# A nanobody against the N-terminal region of Coxiella IscU

The starting design was a nanobody (VHH) that sat against the N-terminal helical region of IscU from Coxiella, a scaffold protein for iron-sulfur cluster assembly. All structures and outcomes here reflect a prediction of the interface, and none was measured in a laboratory.

Target sequence: MQYSKEVLHYFFENVHAGELDKDDPHVRYGEIATSTEGHLFRLYLRCQNDIITEAKFQAYGSVVATAACEYVCRWAEGKTFDEANHLDSDQIQKALNLSSLQVHAALLIERLWKKTLCF

Starting binder: QVQLVESGGGLVQAGGSLRLSCAASGYTFSTFSMGWYRQAPGKERELVAGIGSRGINIYYADSVKGRFTISRDNAKNTVYLQMNSLKPEDTAVYYCAAWDSRSIDPEYWGQGTQVTVSS

Modelled complex:
């Protein structure tokens, strides 16, 4: 399987890897686990005045899904909830230049994203 | 000014081992992601292994998983590729490469070191 230059960039440079205090009332938390592969992804968004001020993630899974988490975190910092609510798998696919065989990872992270925003 | 110098290539029998080294100079090594690419005659250059700046995220091409190990020593500004159970199909010129966190493409390349695996 071949990864785009964009996927490798986001995978190697995980500047948003980490966590926030999910018990903080300003922090939204989401988690997705895959039972078949044992993969686990967590996402934390600190939100103040309807703006995402800080994003962190923890990823234990595929290269593409890890890269997608980092991309989403970089993109989301500074966004309003209205802007953030428009993120979808198509945006992730385009930003990471994903092949059709890699679309599953973008769909997984979109689901995680929507779960985290609804927290 | 950044220079990458590979060493450790050579001729080896199938099933043997080699260790490649890439010494970096002229910059702060700890801020770069590092990788090993290879190019066999008539083929495109491919990423074989990569390691993030903090040494946490590691990538291997499927063709080398379980046989090759990438590592880095930030005190010595050196990245290594331990190649075990070598096969004739591993015959290629191996290149060390470095990514700045701002760049999708590798910014710096070594001159390459030849690895030849005889059957």
């Amino acid at each position: 399987m071949q990864y785009s230059k964009e996927v490798l960039h986001y995978f190697f440079e995980n500047v948003h890897a980490g966590e926030l205090d999910k018990d903080d009332p300003h922090v939204r938390y989401g988690e997705i686990a895959t039972s078949t592969e044992g993969h686990l992804f967590r996402l934390y968004l600190r939100c103040q005045n309807d703006i995402i001020t800080e994003a962190k993630f923890q990823a234990y899974g595929s290269v593409v899904a890890t890269a997608a988490c980092e991309y989403v975190c970089r993109w989301a910092e500074g966004k309003t909830f209205d802007e953030a609510n428009h993120l979808d798998s198509d945006q992730i696919q385009k930003a990471l230049n994903l092949s059709s065989l890699q679309v599953h990872a973008a769909l997984l992270i979109e689901r995680l994203w929507k779960k985290t925003l609804c927290f | 000014q950044v220079q990458l110098v590979e060493s450790g290539g050579g001729l080896v029998q199938a099933g043997g081992s080699l260790r490649l080294s890439c010494a970096a100079s002229g910059y702060t090594f700890s801020t770069f992601s590092m990788g090993w690419y290879r190019q066999a005659p008539g083929k495109e250059r491919e990423l074989v292994a990569g390691i993030g700046s903090r040494g946490i995220n590691i990538y291997y091409a499927d063709s080398v998983k379980g046989r090759f190990t990438i590592s880095r020593d930030n005190a010595k500004n050196t990245v290594y590729l331990q190649m075990n159970s070598l096969k004739p199909e591993d015959t290629a010129v191996y290149y060390c490469a470095a990514w700045d966190s701002r760049s999708i493409d590798p910014e710096y390349w070594g001159q390459g070191t030849q690895v030849t695996v005889s059957s």

Residues are numbered sequentially along each chain, without an antibody numbering scheme. In the binder's CDR3, I104 lay across target K5, E6 and H9, and D105 formed a salt bridge with K5. The backbone of binder S103 hydrogen-bonded to target H9, while S101 rested against target E13.

In CDR2, binder Y59 met target Y3 and F12, and N57 leaned on target F11, hydrogen-bonding to its backbone and to N14. S33 of CDR1 touched target F12 and hydrogen-bonded to E13, and framework residue L47 covered target L8. Each mutant was made from the best design so far, the baseline, and compared with it.

## The two ends of CDR3

The first mutant combined W99R and P106K, and the predicted change in binding was a large increase. Binder W99 had only grazed target F12, whereas the arginine lay against L8, a contact that suits the aliphatic stretch of its side chain. Position 106 had no lasting contact as either proline or lysine.

Elsewhere, binder N57 reached target F12 and Y59 reached V63. The hydrogen bonds from S33 to target E13 and from N57 to the F11 backbone disappeared, as did the contact of L47 with L8. The nanobody seems to have settled a little differently, though neither substitution can be credited alone. Both were carried into the new baseline.

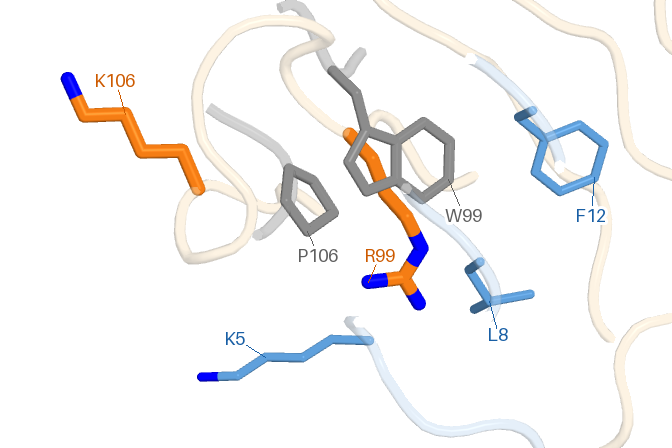
W99R and P106K with target K5, L8 and F12, showing old side chains in gray, new ones in orange and target residues in blue. Each close-up shows one of several predicted models, with close polar atoms joined by dashes; a bond that most other predictions lack is treated as absent in the text.

## CDR2 and the aromatic patch

Carrying Y59Q, the binder was predicted to attach much less firmly. The CDR2 tyrosine had spanned target Y3, F12 and V63. Glutamine kept F12 and V63 and picked up F11, and binder N57 regained its bond to the F11 backbone, but the Y3 contact was lost. A flexible amide is probably a poor replacement for a broad ring on so hydrophobic a patch, and the tyrosine stayed.

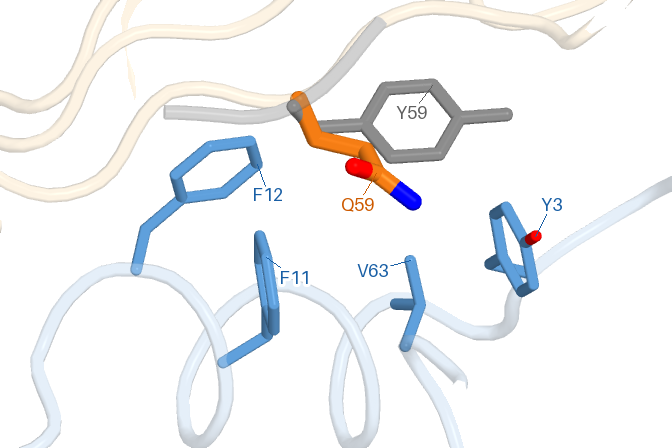
Y59Q with target Y3, F11, F12 and V63.

With N57D, the binder was expected to grip the target far worse. The asparagine had rested on target F12 and hydrogen-bonded to N14, but the mutant could not be placed reliably on the target. Aspartate has nearly the same shape, which points to chemistry as the cause: it replaces a hydrogen-bond donor with a negative charge, beside aromatic rings and not far from target E13. The substitution was dropped.

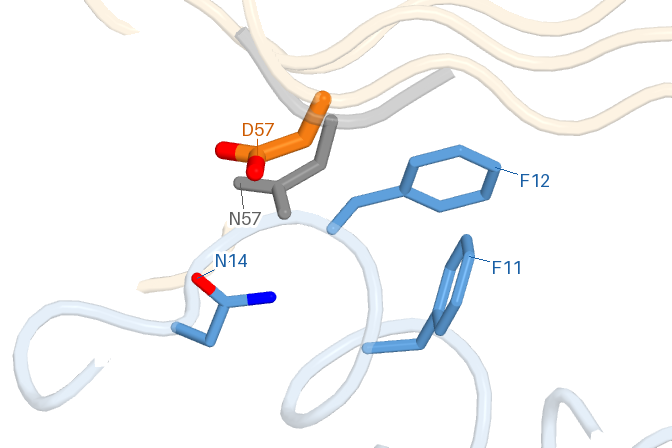
N57D, laid onto the earlier design's pose, with target F11, F12 and N14.

## CDR3 against the helix

For the I104K mutant, the computed strength of binding shrank. Isoleucine had covered target K5, E6 and H9, and lysine retained E6 and H9 but let go of K5. Although E6 might seem an inviting partner for a positive charge, no salt bridge appeared. Repulsion from K5 and the loss of a compact hydrophobic side chain may both have contributed, and I104 was retained.

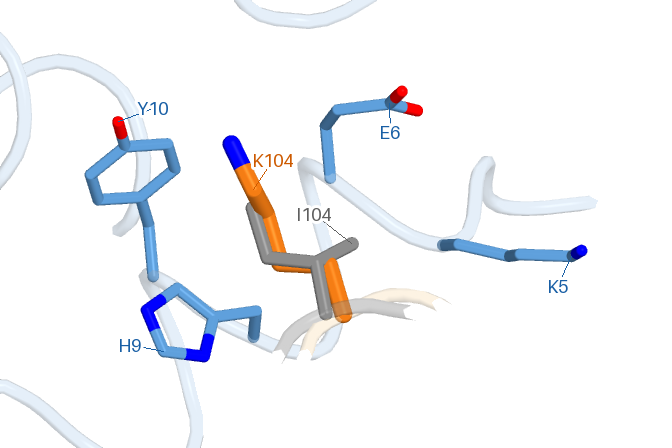
I104K with target K5, E6, H9 and Y10.

## Around target F12 and E13

Introducing I51Y into CDR2 decreased the binder's predicted affinity. Both isoleucine and tyrosine made only glancing contact with target F12, so the ring added nothing, and binder Y59 lost its contact with target Y3. Position 51 usually points into a nanobody's own core, where extra bulk could shift the neighbouring residues. The baseline stood.

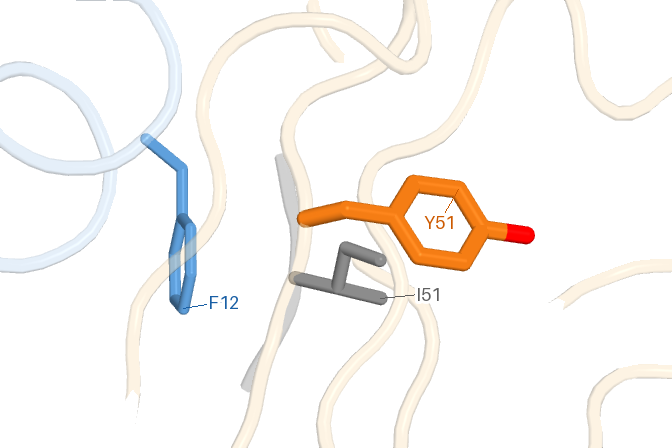
I51Y with target F12.

For S53W together with I104S, the modelled change in binding was a large decrease. In the baseline, S53 of CDR2 hydrogen-bonded to target E13 through both backbone and side chain, while I104 covered K5, E6 and H9. The mutant had no dependable binding mode. Tryptophan may have crowded a close polar contact, and serine offers little hydrophobic surface to the helix, but the two effects could not be separated. Neither substitution was kept.

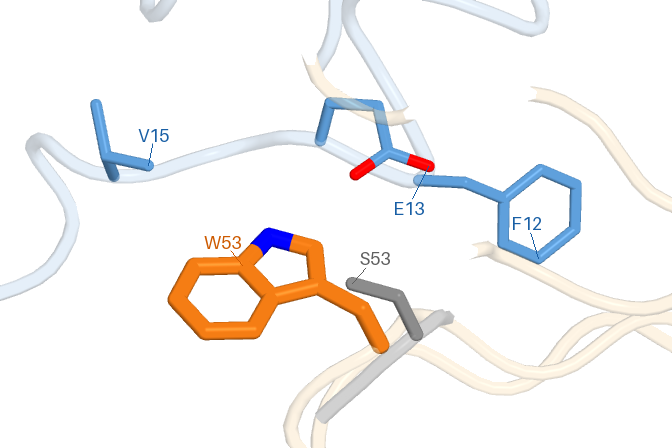
S53W with target F12, E13 and V15.

Carrying S33W and G52I, the binder was expected to hold on much less firmly. Binder S33 had lain against target F12, and G52 had skimmed F12 and E13. With both enlarged, the prediction gave no trustworthy arrangement of the complex. Small residues here plausibly leave room for the F12 ring, although either substitution could have been responsible. The pair was discarded.

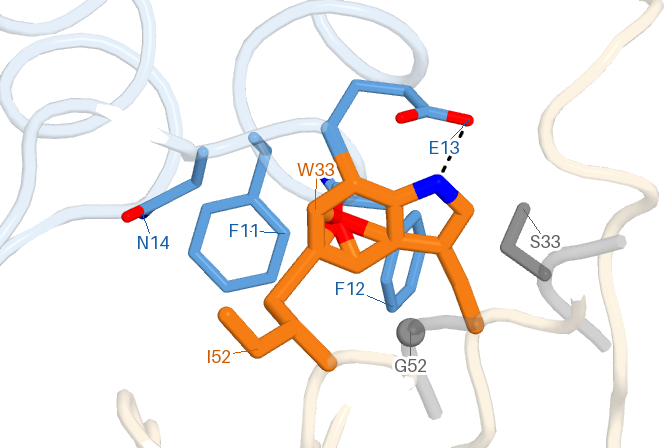
S33W and G52I with target F11, F12, E13 and N14.

With N57S, the binder was predicted to grip the target better. Serine preserved the asparagine's contact with target F12 and its hydrogen bond to N14, and it added both contact with F11 and a hydrogen bond to the F11 backbone. The shorter side chain, uncharged unlike the aspartate tried earlier, appears to have fitted more closely against this stretch of the target. N57S joined W99R and P106K in the baseline.

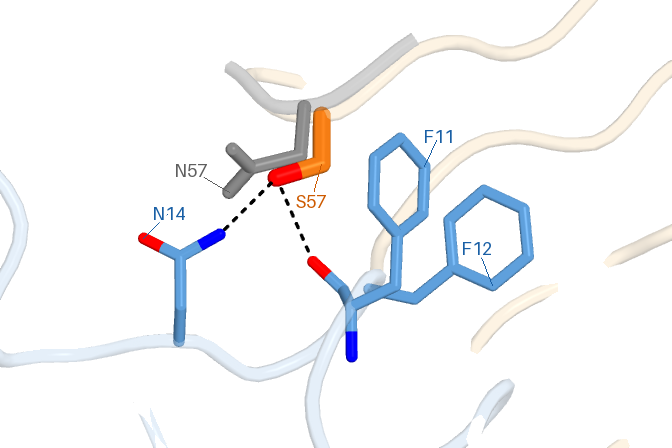
N57S with target F11, F12 and N14.

For the mutant with I51K and G52A, predicted binding strength fell sharply. The original CDR2 residues had been at the edge of contact, I51 with target F12 and G52 with F12 and E13, yet replacing them left the position of the binder uncertain. Lysine might have put a charge into the nanobody's core, or even a methyl group might have been too much at 52. This mutant could not distinguish the two, and it was set aside.

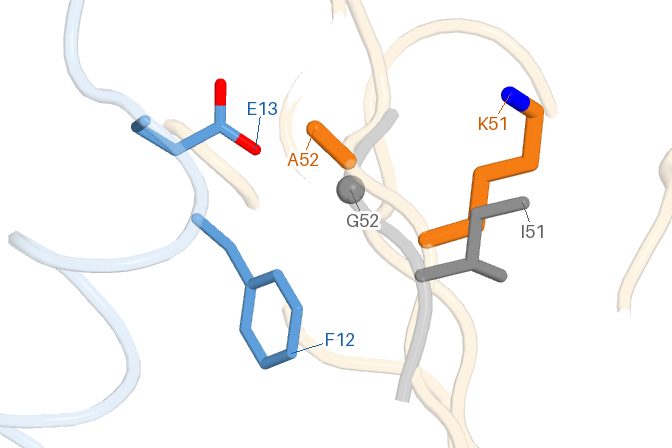
I51K and G52A with target F12 and E13.

## Neighbouring positions in CDR1 and CDR3

Introducing F32L into CDR1 left the computed affinity about the same. Neither phenylalanine nor leucine made persistent contact with the target, consistent with an exchange of hydrophobic residues outside the binding surface. The baseline kept its phenylalanine.

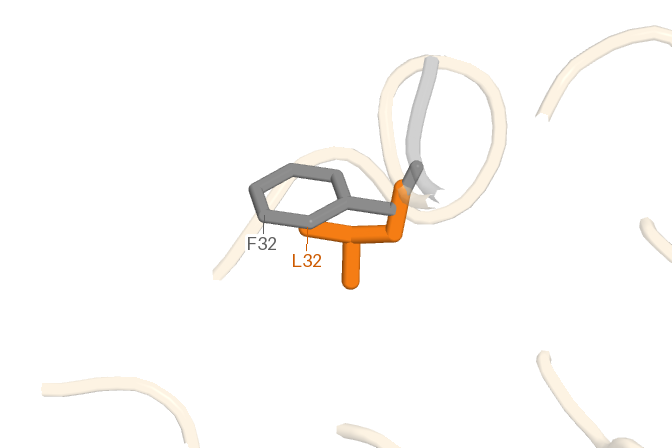
F32L, with no target residue close enough to be drawn.

For S103N in CDR3, the predicted change in binding was an increase. By this stage the serine had no stable contact with the target, and the asparagine made none either, so the contacts do not explain the gain. An effect on the conformation of the loop holding I104 and D105 is possible, but only a guess. S103N was carried into the baseline.

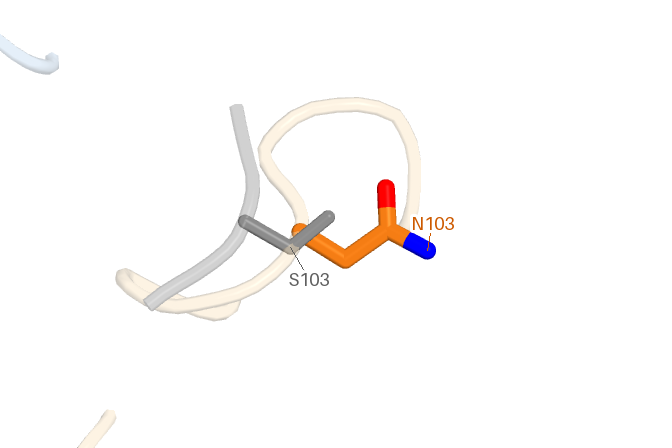
S103N, with no target residue close enough to be drawn.

## Along CDR2

Carrying G52R, the binder was modelled as attaching far less firmly. Glycine had just brushed target F12 and E13, and with arginine no convincing placement emerged, despite the chance to pair with E13. This mutant isolated position 52, and it agreed with the earlier pairs containing isoleucine or alanine there. The likeliest reading is that the site lacks room for a side chain or needs the backbone freedom of glycine, which was retained.

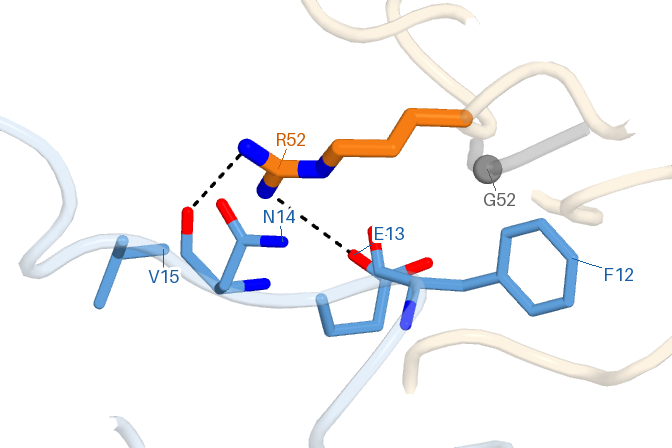
G52R with target F12, E13, N14 and V15.

With S53H, the binder's predicted grip was much worse. Histidine kept both the backbone and side-chain hydrogen bonds to target E13 and also lay against that residue, while binder S57 gained a bond to the F12 backbone. However, binder S33 lost contact with target F12, and S57 lost its packing against F11. The larger residue may have eased the binder away from these rings, a cost that the polar contacts did not repay. Serine stayed.

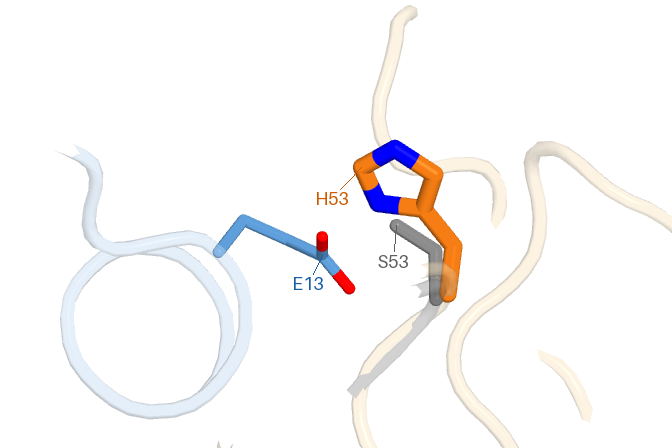
S53H with target E13.

For the mutant combining G52D and Y59W, the expected strength of binding shrank greatly. In this baseline, binder Y59 reached target Y3, F11, F12 and V63, and G52 still skirted F12 and E13. The mutant could not be positioned with confidence. Aspartate put both bulk and a like charge near E13, and given the other results at 52, it may have been enough to explain the loss. Tryptophan at 59 therefore could not be judged, and neither substitution was kept.

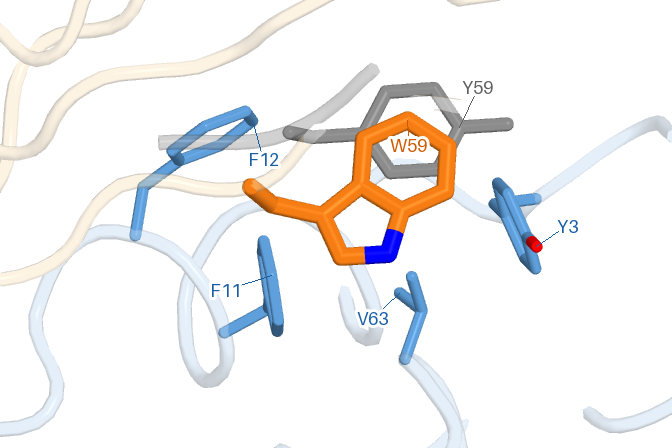
Y59W with target Y3, F11, F12 and V63.

Introducing S57M left the predicted affinity essentially unchanged. Methionine gave up the serine's hydrogen bonds to the target F11 backbone and N14 and instead lay across F11, F12 and N14, while binder S33 lost its F12 contact. Added nonpolar contact apparently made up for the losses, suggesting that position 57 requires neither small size nor hydrogen bonds if an uncharged side chain fits against the rings. S57 remained in the baseline.

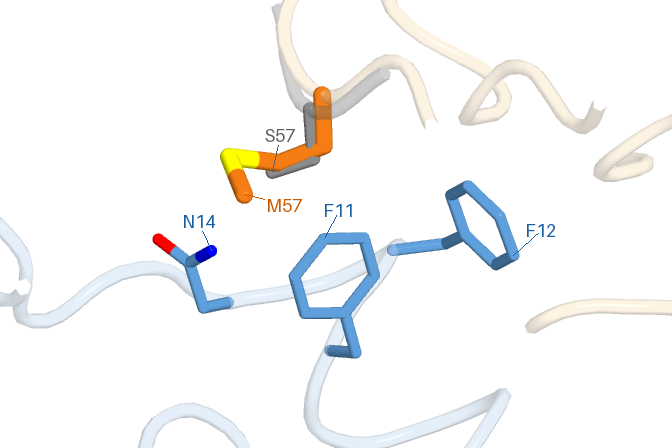
S57M with target F11, F12 and N14.

When I51Y was tried on the baseline that now included N57S and S103N, the computed change in binding was again a decrease. Tyrosine, like isoleucine, scarcely reached target F12, and this time it was binder S57 that lost its packing against target F11. In both backgrounds a different CDR2 residue lost a contact, which supports an indirect disturbance of the loop. Isoleucine was kept.

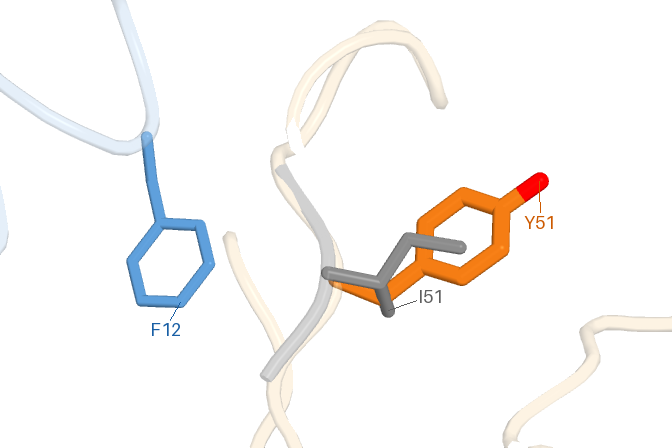
I51Y with target F12.

Carrying G50D and G52N, the binder was predicted to attach much less firmly. Both CDR2 glycines had lightly touched target F12, with G52 also near E13, and the mutant yielded no reliable docking arrangement. Polar side chains probably intruded on the space beside the F12 ring. Because position 52 changed too, the effect of G50D alone remained unknown, and the baseline stood.

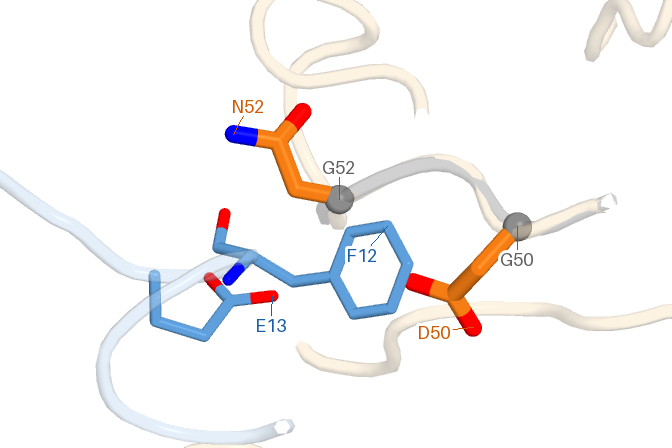
G50D and G52N, laid onto the earlier design's pose, with target F12 and E13.

## The resulting complex

The best design carried N57S, W99R, S103N and P106K. It was predicted to bind far better than the start, and its interface was modelled with confidence.

Final binder: QVQLVESGGGLVQAGGSLRLSCAASGYTFSTFSMGWYRQAPGKERELVAGIGSRGISIYYADSVKGRFTISRDNAKNTVYLQMNSLKPEDTAVYYCAARDSRNIDKEYWGQGTQVTVSS

Binder S33, S57 and Y59 gathered around target F12. S53 hydrogen-bonded to target E13, S101 rested against it, and R54 bonded to the N14 backbone. In CDR3, R99 now lay against target K5 instead of L8, alongside I104 and the D105 salt bridge.

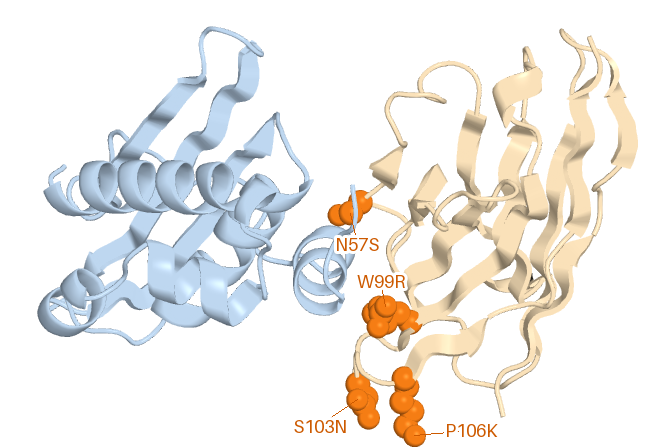
The whole final complex, with the target in pale blue, the binder in pale orange and the side chains that differ from the start as orange spheres.

## What this target wants from a binder

The predictions favor close coverage of the target's hydrophobic patch of Y3, F11, F12 and V63. Binder position 59 did better with tyrosine than glutamine. Position 57 did best with an uncharged residue meeting both F11 and F12, either serine or methionine, and poorly with aspartate. At 53, a small serine hydrogen-bonding to target E13 was preferred.

Along the target's K5, E6 and H9, the predictions favor isoleucine over lysine at binder position 104, with D105 paired to K5, although that aspartate was never varied. R99 and K106 helped as a pair, and N103 helped without a lasting contact of its own.

Above all, the predictions argue against crowding the binder surface that faces target F12 and E13. Every mutant that replaced G52 fared much worse, and tyrosine at 51 and histidine at 53 were also unfavorable. Keeping S33 and G50 small is prudent, though they were changed only together with G52. Several of these residues hardly touched the target, yet they appear to let their neighbours sit closely against it.